# Designing an antibody Fv against a putative quinol monooxygenase

Target, a putative quinol monooxygenase from Bacteroidota: MNINLTAIIKSTEGNSDAMKALLLELLADSRKESACIQYDLHQDRENRNVFLFHEIWENQEGLDLHNSQPHIARFVSESVHIIDGPVIIHNTEKLA

Starting Fv, numbered sequentially along each chain: VH: QVQLVESGGGVVQPGRSLRLSCAASGFTFSDAAMHWVRQAPGKGLEWVAVIEPQFGFKSYIESVKGRFTISRDNSKNTLYLQMNSLRVEDTAVYYCALTRKHDGKFYFNWGQGTLVTVSS VL: DVVMTQSPLSLAVTLGQPASISCRSTQSLVTSFGNRMLNWFQQRPGQSPRRLIYKASERASGVPDRFSGSESGTDFTLKISRVEAEDVGLYYCMQDRVFPHTFGQGTKVEIK

Co-folded model of the target and the binder:
């Protein structure tokens, strides 16, 4: 059963361009994973520090592997001084 | 006021298991990255493991991979370290530590440590 | 793993005199955004460590201004402008640029 996620990432004030660059790198590497069905990045039009990933993963095993990948480790390390709070994740049931 | 209190240390034989706990208070636990750092008697500091709030990412030093498991229970504000297949070289004071950002400031707080002694 | 090498490993200083501790990394600790991911910690005798410096040169909250950090490439320096009795203890650098995070060997600072 596919896993549907929305992840919300917020940059600190003045760091939205830096965060965008980092998230685009993460997107490129994540899309190479065989279990990745969808990995799309959006930026809020009004609050430019807010970013959203809309993700679909083949199964929980694929998502677990994704969360242990070197590109996740790099994002965690690189983003520490520009991220505003934790990544907020909604694990959703697809209704339609 | 941030507090980190470790417990669960003790004397155990090689090959046995031990579970460390770290009770946290005075901050939003779910926002923090939580670490275990150890210090063998008379030796330097060694970072052991982290569990990140981002994606639940975990990382370990090589010497403990497959034997130690870091975990957290955000509902209980508690960090854990499950230590299996203990070796004499795991003997150390184990510190719980946190890193977090709050209001533009970066924090690094330490507990007082709990002693784990692995000996025959 | 990134190896952090401290020097000296032991340092005896006269009260009120400066002290300097070096730390070298086997690789760059600079992020794509220019942050230097290097920390300095102090561990007084019988106590838990506390952070003095992060980002190679930023003083942590509550740390006296006699402590400063600097860097050149992969070389990092902690300076104490005037050593006080309370500065006795162990000092460690630590990189948090890549996992696993790694400490230097430590430098023992004593008053002579």
């Amino acid at each position: 059963m596919n896993i549907n996620l929305t992840a919300i990432i917020k940059s600190t004030e003045g760091n939205s361009d830096a965060m965008k660059a980092l998230l685009l790198e993460l997107l490129a590497d994540s899309r190479k994973e065989s279990a990745c069905i969808q990995y799309d990045l959006h930026q809020d039009r009004e609050n430019r520090n807010v970013f959203l990933f809309h993700e679909i993963w083949e199964n929980q095993e694929g998502l677990d592997l994704h969360n242990s990948q070197p590109h996740i480790a790099r994002f965690v390390s690189e983003s520490v001084h520009i991220i505003d709070g934790p990544v907020i994740i909604h694990n959703t049931e697809k209704l339609a | 006021q941030v507090q980190l209190v470790e417990s669960g240390g003790g004397v155990v034989q090689p090959g046995r298991s031990l579970r460390l706990s770290c009770a946290a208070s005075g901050f939003t636990f779910s926002d923090a990255a939580m670490h275990w750092v150890r210090q063998a008697p008379g030796k330097g500091l060694e970072w052991v493991a982290v569990i990140e709030p981002q994606f639940g990412f975990k990382s370990y030093i090589e010497s403990v991979k497959g034997r130690f498991t870091i975990s957290r229970d955000n509902s209980k504000n508690t960090l854990y370290l499950q230590m299996n297949s203990l070796r004499v070289e795991d003997t150390a004071v184990y510190y719980c530590a946190l890193t977090r950002k709050h209001d533009g400031k970066f924090y690094f707080n330490w507990g007082q440590g709990t002693l784990v002694t692995v000996s025959s | 793993d990134v190896v952090m090498t401290q020097s000296p490993l032991s340092l005896a200083v006269t009260l009120g005199q400066p002290a300097s501790i070096s730390c070298r990394s086997t690789q760059s600790l600079v992020t794509s955004f220019g942050n230097r991911m290097l920390n300095w910690f102090q561990q007084r005798p019988g106590q838990s460590p506390r952070r003095l410096i992060y980002k190679a040169s930023e003083r942590a909250s509550g740390v006296p201004d006699r402590f400063s950090g600097s860097e050149s490439g992969t070389d990092f320096t902690l300076k104490i402008s005037r050593v006080e009795a309370e500065d006795v203890g162990l000092y460690y650098c630590m990189q948090d640029r890549v996992f696993p995070h790694t400490f230097g060997q430590g430098t023992k600072v004593e008053i002579k």

All structures and binding effects described here were computed, and none was measured.

## VL S32T + VL N35F

These CDR-L1 changes were predicted to strengthen binding, giving a new best design. VL Thr32 kept serine's backbone hydrogen bond to target Glu78 and added further hydrogen bonding and packing there. VL Phe35 replaced asparagine against target His81. Both offered more nonpolar surface, which may have helped.

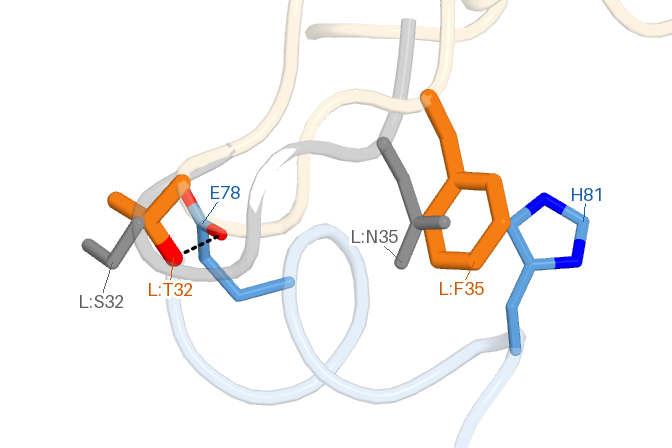
VL S32T + VL N35F near target Glu78 and His81, with old side chains gray, new ones orange and target residues blue. Each close-up shows one of several predicted models, with close polar atoms joined by dashes; only those that persist from model to model count as bonds in the text.

## VH P53D + VL F99Y

This design scored far below the best design so far and was dropped. VH Pro53 had grazed target Pro86 and Val87, and VL Phe99 had rested on target Val76. No reliable complex emerged, but adding charge and polarity beside nonpolar residues was a plausible cause.

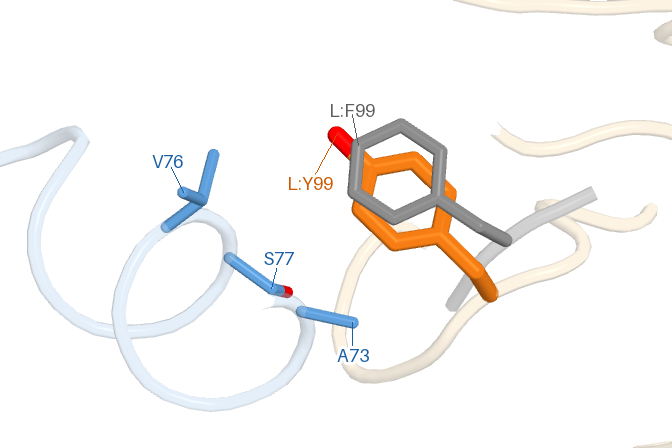
VL F99Y with target Ala73, Val76 and Ser77.

## VL F35S

The modelled interaction got weaker, so VL Phe35 stayed. Serine still touched target His81 and even hydrogen-bonded to it, while VL Thr32 lost its packing against target Glu78. An extra hydrogen bond was thus no guarantee of improvement.

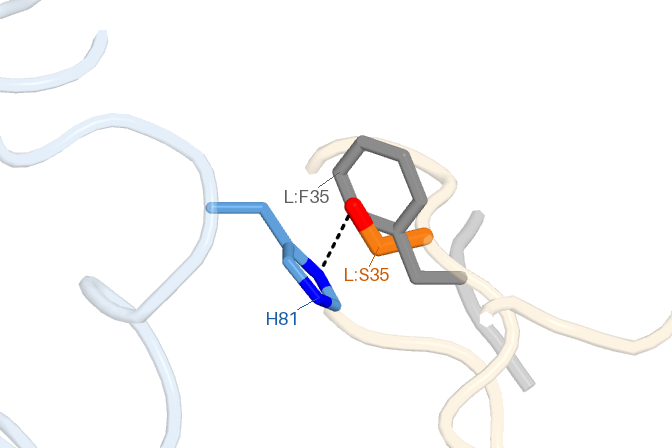
VL F35S beside target His81.

## VH E52Y + VL F33L

The pair outperformed the best design so far in silico and was carried forward. In CDR-H2, VH Tyr52 met target Val76 as glutamate had, and an uncharged ring probably suited that nonpolar partner better. The smaller VL Leu33 kept target Ala18 and Ile82 but lost Leu22. Neither change was tested alone.

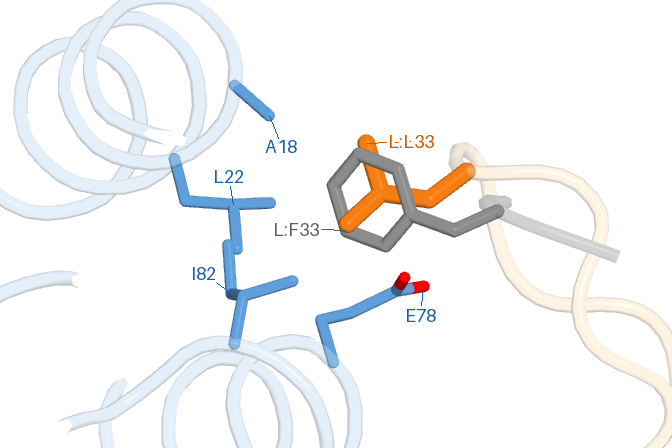
VL F33L with target Ala18, Leu22, Glu78 and Ile82.

## VH F55M + VL R97H

These changes were expected to hurt badly and were discarded. VH Phe55 had nestled among target Leu26, Ile72, Phe75 and Val87, whereas methionine reached only Ile72 and Phe75. In CDR-L3, VL His97 kept the backbone hydrogen bond to target Ser77 but lost arginine's salt bridge to Glu78. Either loss could have mattered.

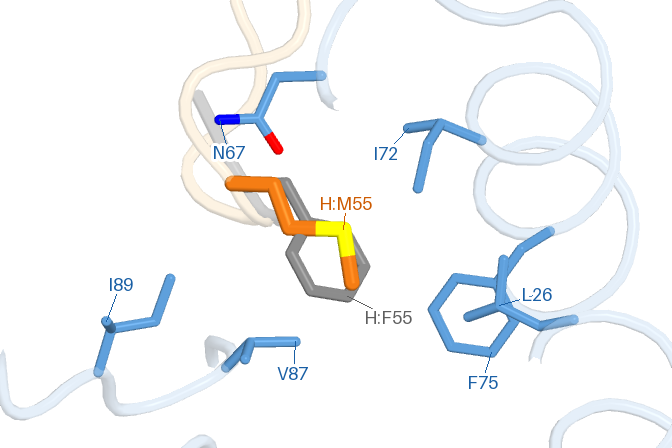
VH F55M among target Leu26, Ile72, Phe75, Val87 and neighbors.

## VH F55N + VH F57V

Predicted binding weakened sharply, and both phenylalanines stayed. VH Phe57 had covered target Ile72, Ala73 and Val76, next to the cluster around VH Phe55. The variant could not be placed with confidence, perhaps because polar asparagine and short valine covered this hydrophobic patch poorly.

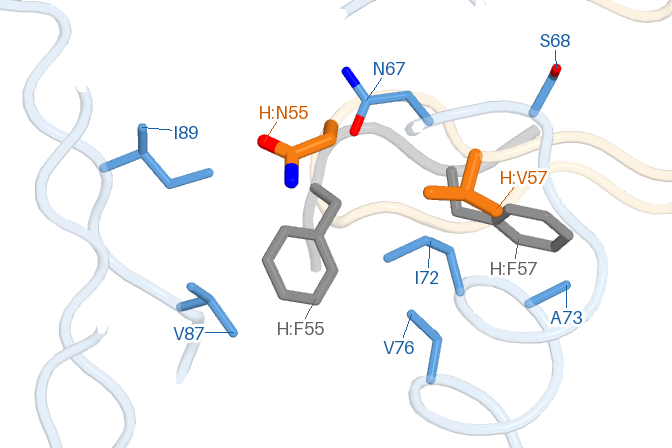
VH F55N + VH F57V near target Ile72, Ala73, Val76, Val87 and Ile89.

## VL T32S + VL F35N

Restoring these starting residues scored about level with the best design so far, which was retained. VL Ser32 kept the hydrogen bonds to target Glu78 without the packing. VL Asn35 only brushed target His81, where phenylalanine had contacted His81 and Ile82. The earlier pair's benefit apparently depended on the surrounding sequence.

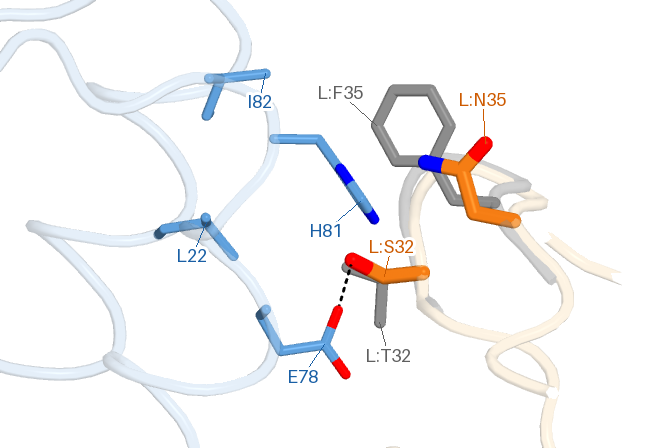
VL T32S + VL F35N with target Leu22, Glu78, His81 and Ile82.

## VH Q54W + VH F106I

This combination underperformed in silico and was set aside. VH Gln54 had touched target Ile83 and Val87 and hydrogen-bonded to the backbone of Gly85. Tryptophan lay against target Phe75, Val76 and Val87 instead, giving up that bond. In CDR-H3, VH Ile106 still met target His81, though without an aromatic ring. The added bulk at VH 54 may not have repaid these losses.

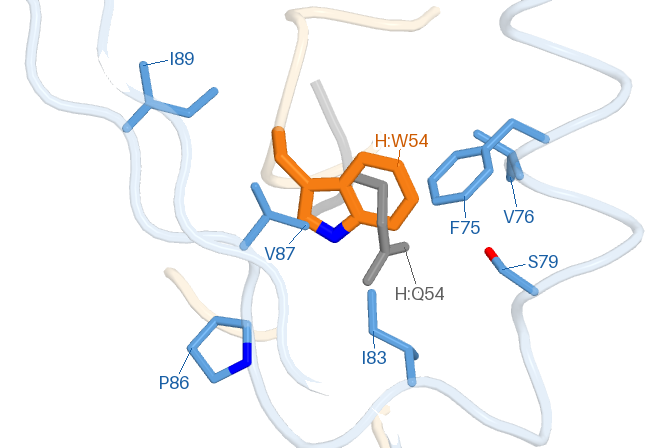
VH Q54W near target Phe75, Val76, Ile83, Pro86 and Val87.

## VH Y52P + VH F57L

The design scored far below the best design so far and went no further. Both original rings had touched target Val76, and the variant yielded no dependable binding geometry. Proline restricts the backbone and may have distorted CDR-H2.

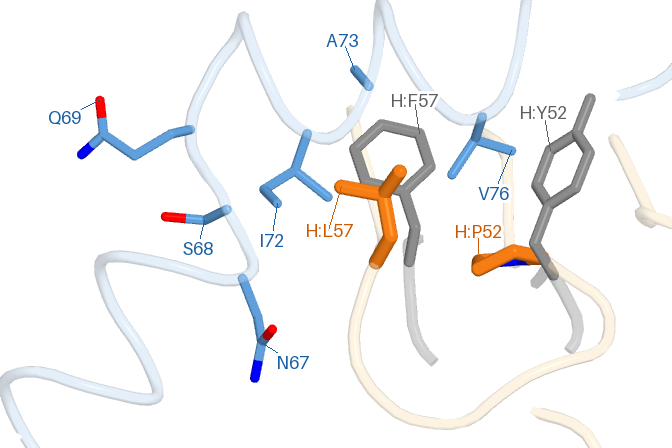
VH Y52P + VH F57L near target Ile72, Ala73 and Val76.

## VH H102Y

Predicted binding was essentially unchanged, and histidine was kept. Neither side chain at this CDR-H3 position made lasting contact with the target, which probably explained the indifference.

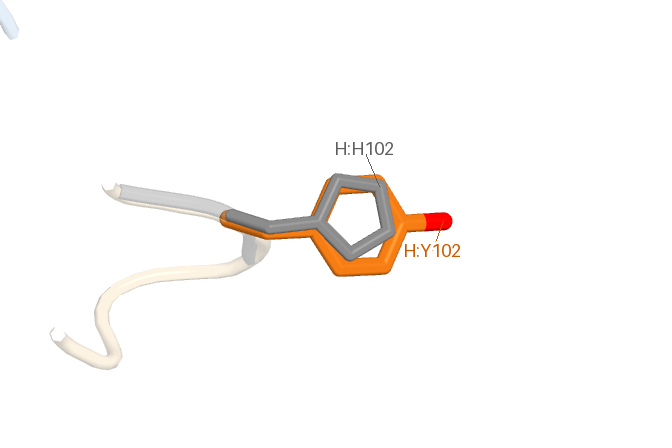
VH H102Y, with no target residue close enough to draw.

## VL K55N

The modelled interaction got stronger, making this the best design so far. In CDR-L2, VL Lys55 had leaned on target His81, whereas asparagine had no steady partner. VH Gln54 also lost its hydrogen bond to target Gly85, and VH Lys101 its contact with target Thr12. The contacts did not explain the gain.

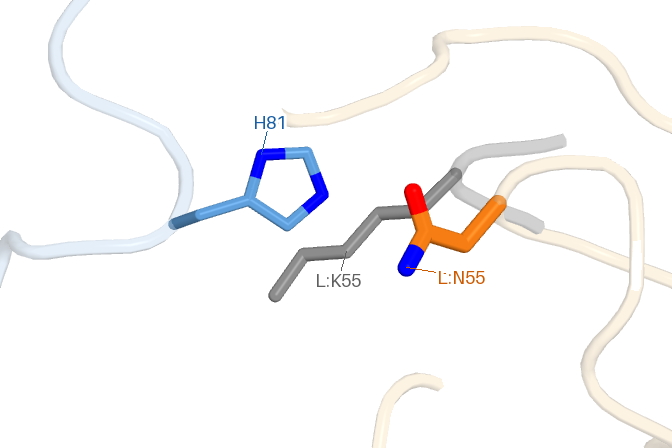
VL K55N beside target His81.

## VH D31W + VH K101R

Together these changes were expected to help, and both were adopted. In CDR-H1, VH Asp31 had hardly reached target Pro86, but tryptophan lay across Gly85 and Pro86, where a broad ring plausibly suited the loop. VH Arg101 traded lysine's hydrogen bond to the target His81 backbone for packing against Thr12 and His81. VH Gln54 regained its bond to target Gly85.

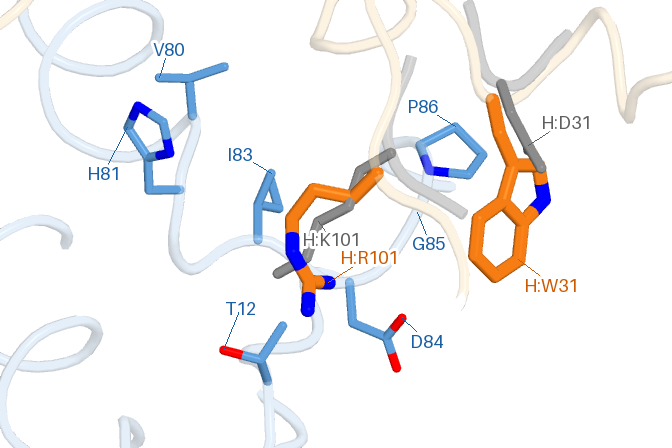
VH D31W + VH K101R near target Thr12, His81, Gly85 and Pro86.

## VH F55Y + VH R101N

This pair was predicted to weaken binding and was not kept. VH Tyr55 retained target Ile72, Phe75 and Val87 but lost Leu26, and its hydroxyl may have fitted the nonpolar site poorly. VH Asn101 lost target Thr12 while gaining hydrogen bonds to the backbone of His81 and Ile83.

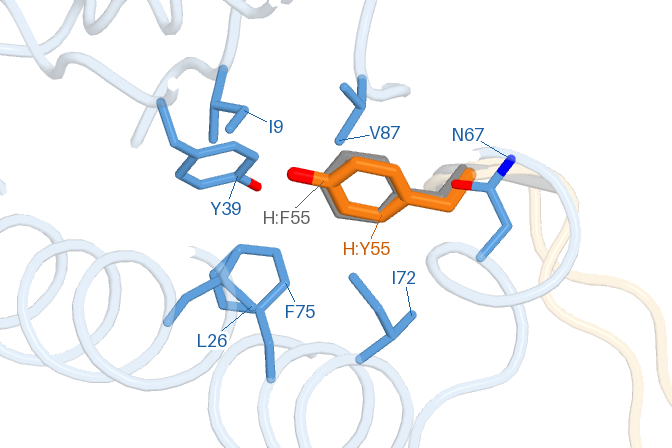
VH F55Y among target Leu26, Tyr39, Asn67, Ile72, Phe75 and Val87.

## VL T31P + VL F99L

The design underperformed by a wide margin in silico and was abandoned. VL Pro31 pressed against target Glu78, which threonine had only skimmed, and VL Leu99 touched target Ala73 as phenylalanine had. Farther away, VH Pro53, Gln54 and Phe55 lost target Pro86, Gly85 and Leu26, respectively. This suggested that the Fv had shifted on the target.

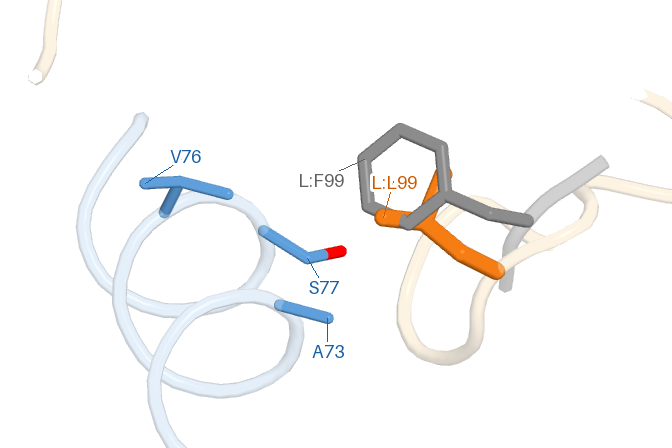
VL F99L with target Ala73, Val76 and Ser77.

## VH F57L + VL F35W

These changes scored roughly even with the best design so far, which stood. VH Leu57 kept target Ala73 and Val76 but lost Ile72, and VL Trp35 kept target His81 but lost Ile82. A new salt bridge between VH Arg101 and target Asp84 may have compensated. Tolerance of leucine here pointed to proline as the likelier problem in VH Y52P + VH F57L.

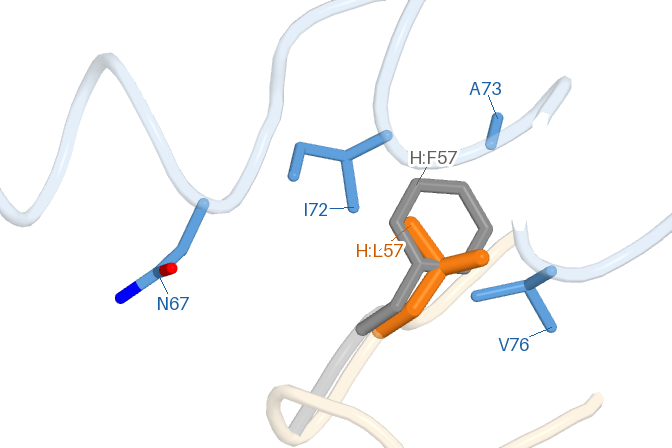
VH F57L with target Asn67, Ile72, Ala73 and Val76.

## VH F55Q + VH F57E

The modelled interaction got much weaker, and the changes were rejected. No trustworthy complex was found. Polar glutamine and charged glutamate were probably poor substitutes for the rings covering the hydrophobic surface around target Ile72.

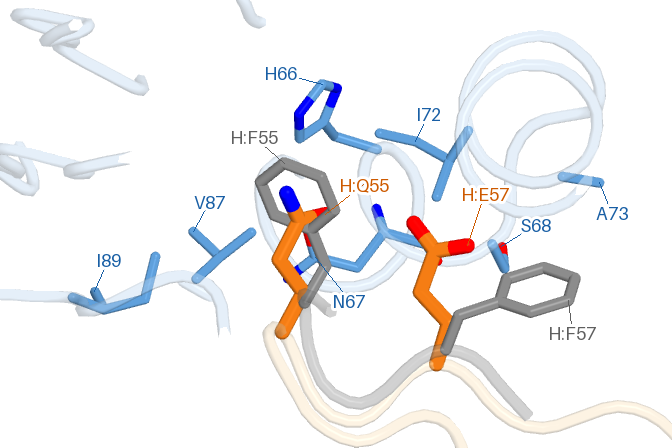
VH F55Q + VH F57E, overlaid on the earlier design's pose, near target Ile72, Ala73, Val87 and Ile89.

## The final design

The best design overall combined VH D31W + VH E52Y + VH K101R with VL S32T + VL F33L + VL N35F + VL K55N. It scored far above the start, with a confidently predicted interface.

Final Fv: VH: QVQLVESGGGVVQPGRSLRLSCAASGFTFSWAAMHWVRQAPGKGLEWVAVIYPQFGFKSYIESVKGRFTISRDNSKNTLYLQMNSLRVEDTAVYYCALTRRHDGKFYFNWGQGTLVTVSS VL: DVVMTQSPLSLAVTLGQPASISCRSTQSLVTTLGFRMLNWFQQRPGQSPRRLIYNASERASGVPDRFSGSESGTDFTLKISRVEAEDVGLYYCMQDRVFPHTFGQGTKVEIK

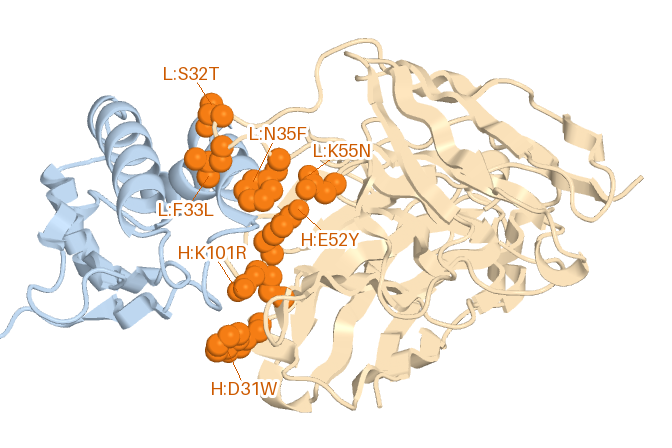
The final complex, with the target pale blue, the binder pale orange and side chains that differ from the start as orange spheres.

## What this target wants from a binder

The predictions favored hydrophobic CDR-H2 side chains over target Leu26, Ile72, Ala73, Phe75, Val76 and Val87: phenylalanine at VH 55, phenylalanine or possibly leucine at VH 57, and tyrosine at VH 52. Every design that replaced VH Phe55 scored lower, although each carried a second change.

Along the target loop from His81 to Val87, the favored design used a broad ring at VH 31, a hydrogen-bonding glutamine at VH 54, arginine at VH 101 and phenylalanine at VH 106. Target Ser77 and Glu78 were served by VL Arg97, with a small hydroxyl side chain at VL 32 also bonding to Glu78. Nonpolar VL Leu33 and Phe99 covered target Ala18 and Ala73, respectively. Single changes favored asparagine over lysine at VL 55 and phenylalanine over serine at VL 35.

Mostly on the evidence of paired changes, the predictions argued against polar residues at VH 55 and 57, aspartate at VH 53, new prolines at VH 52 or VL 31, and losing the salt bridge to target Glu78.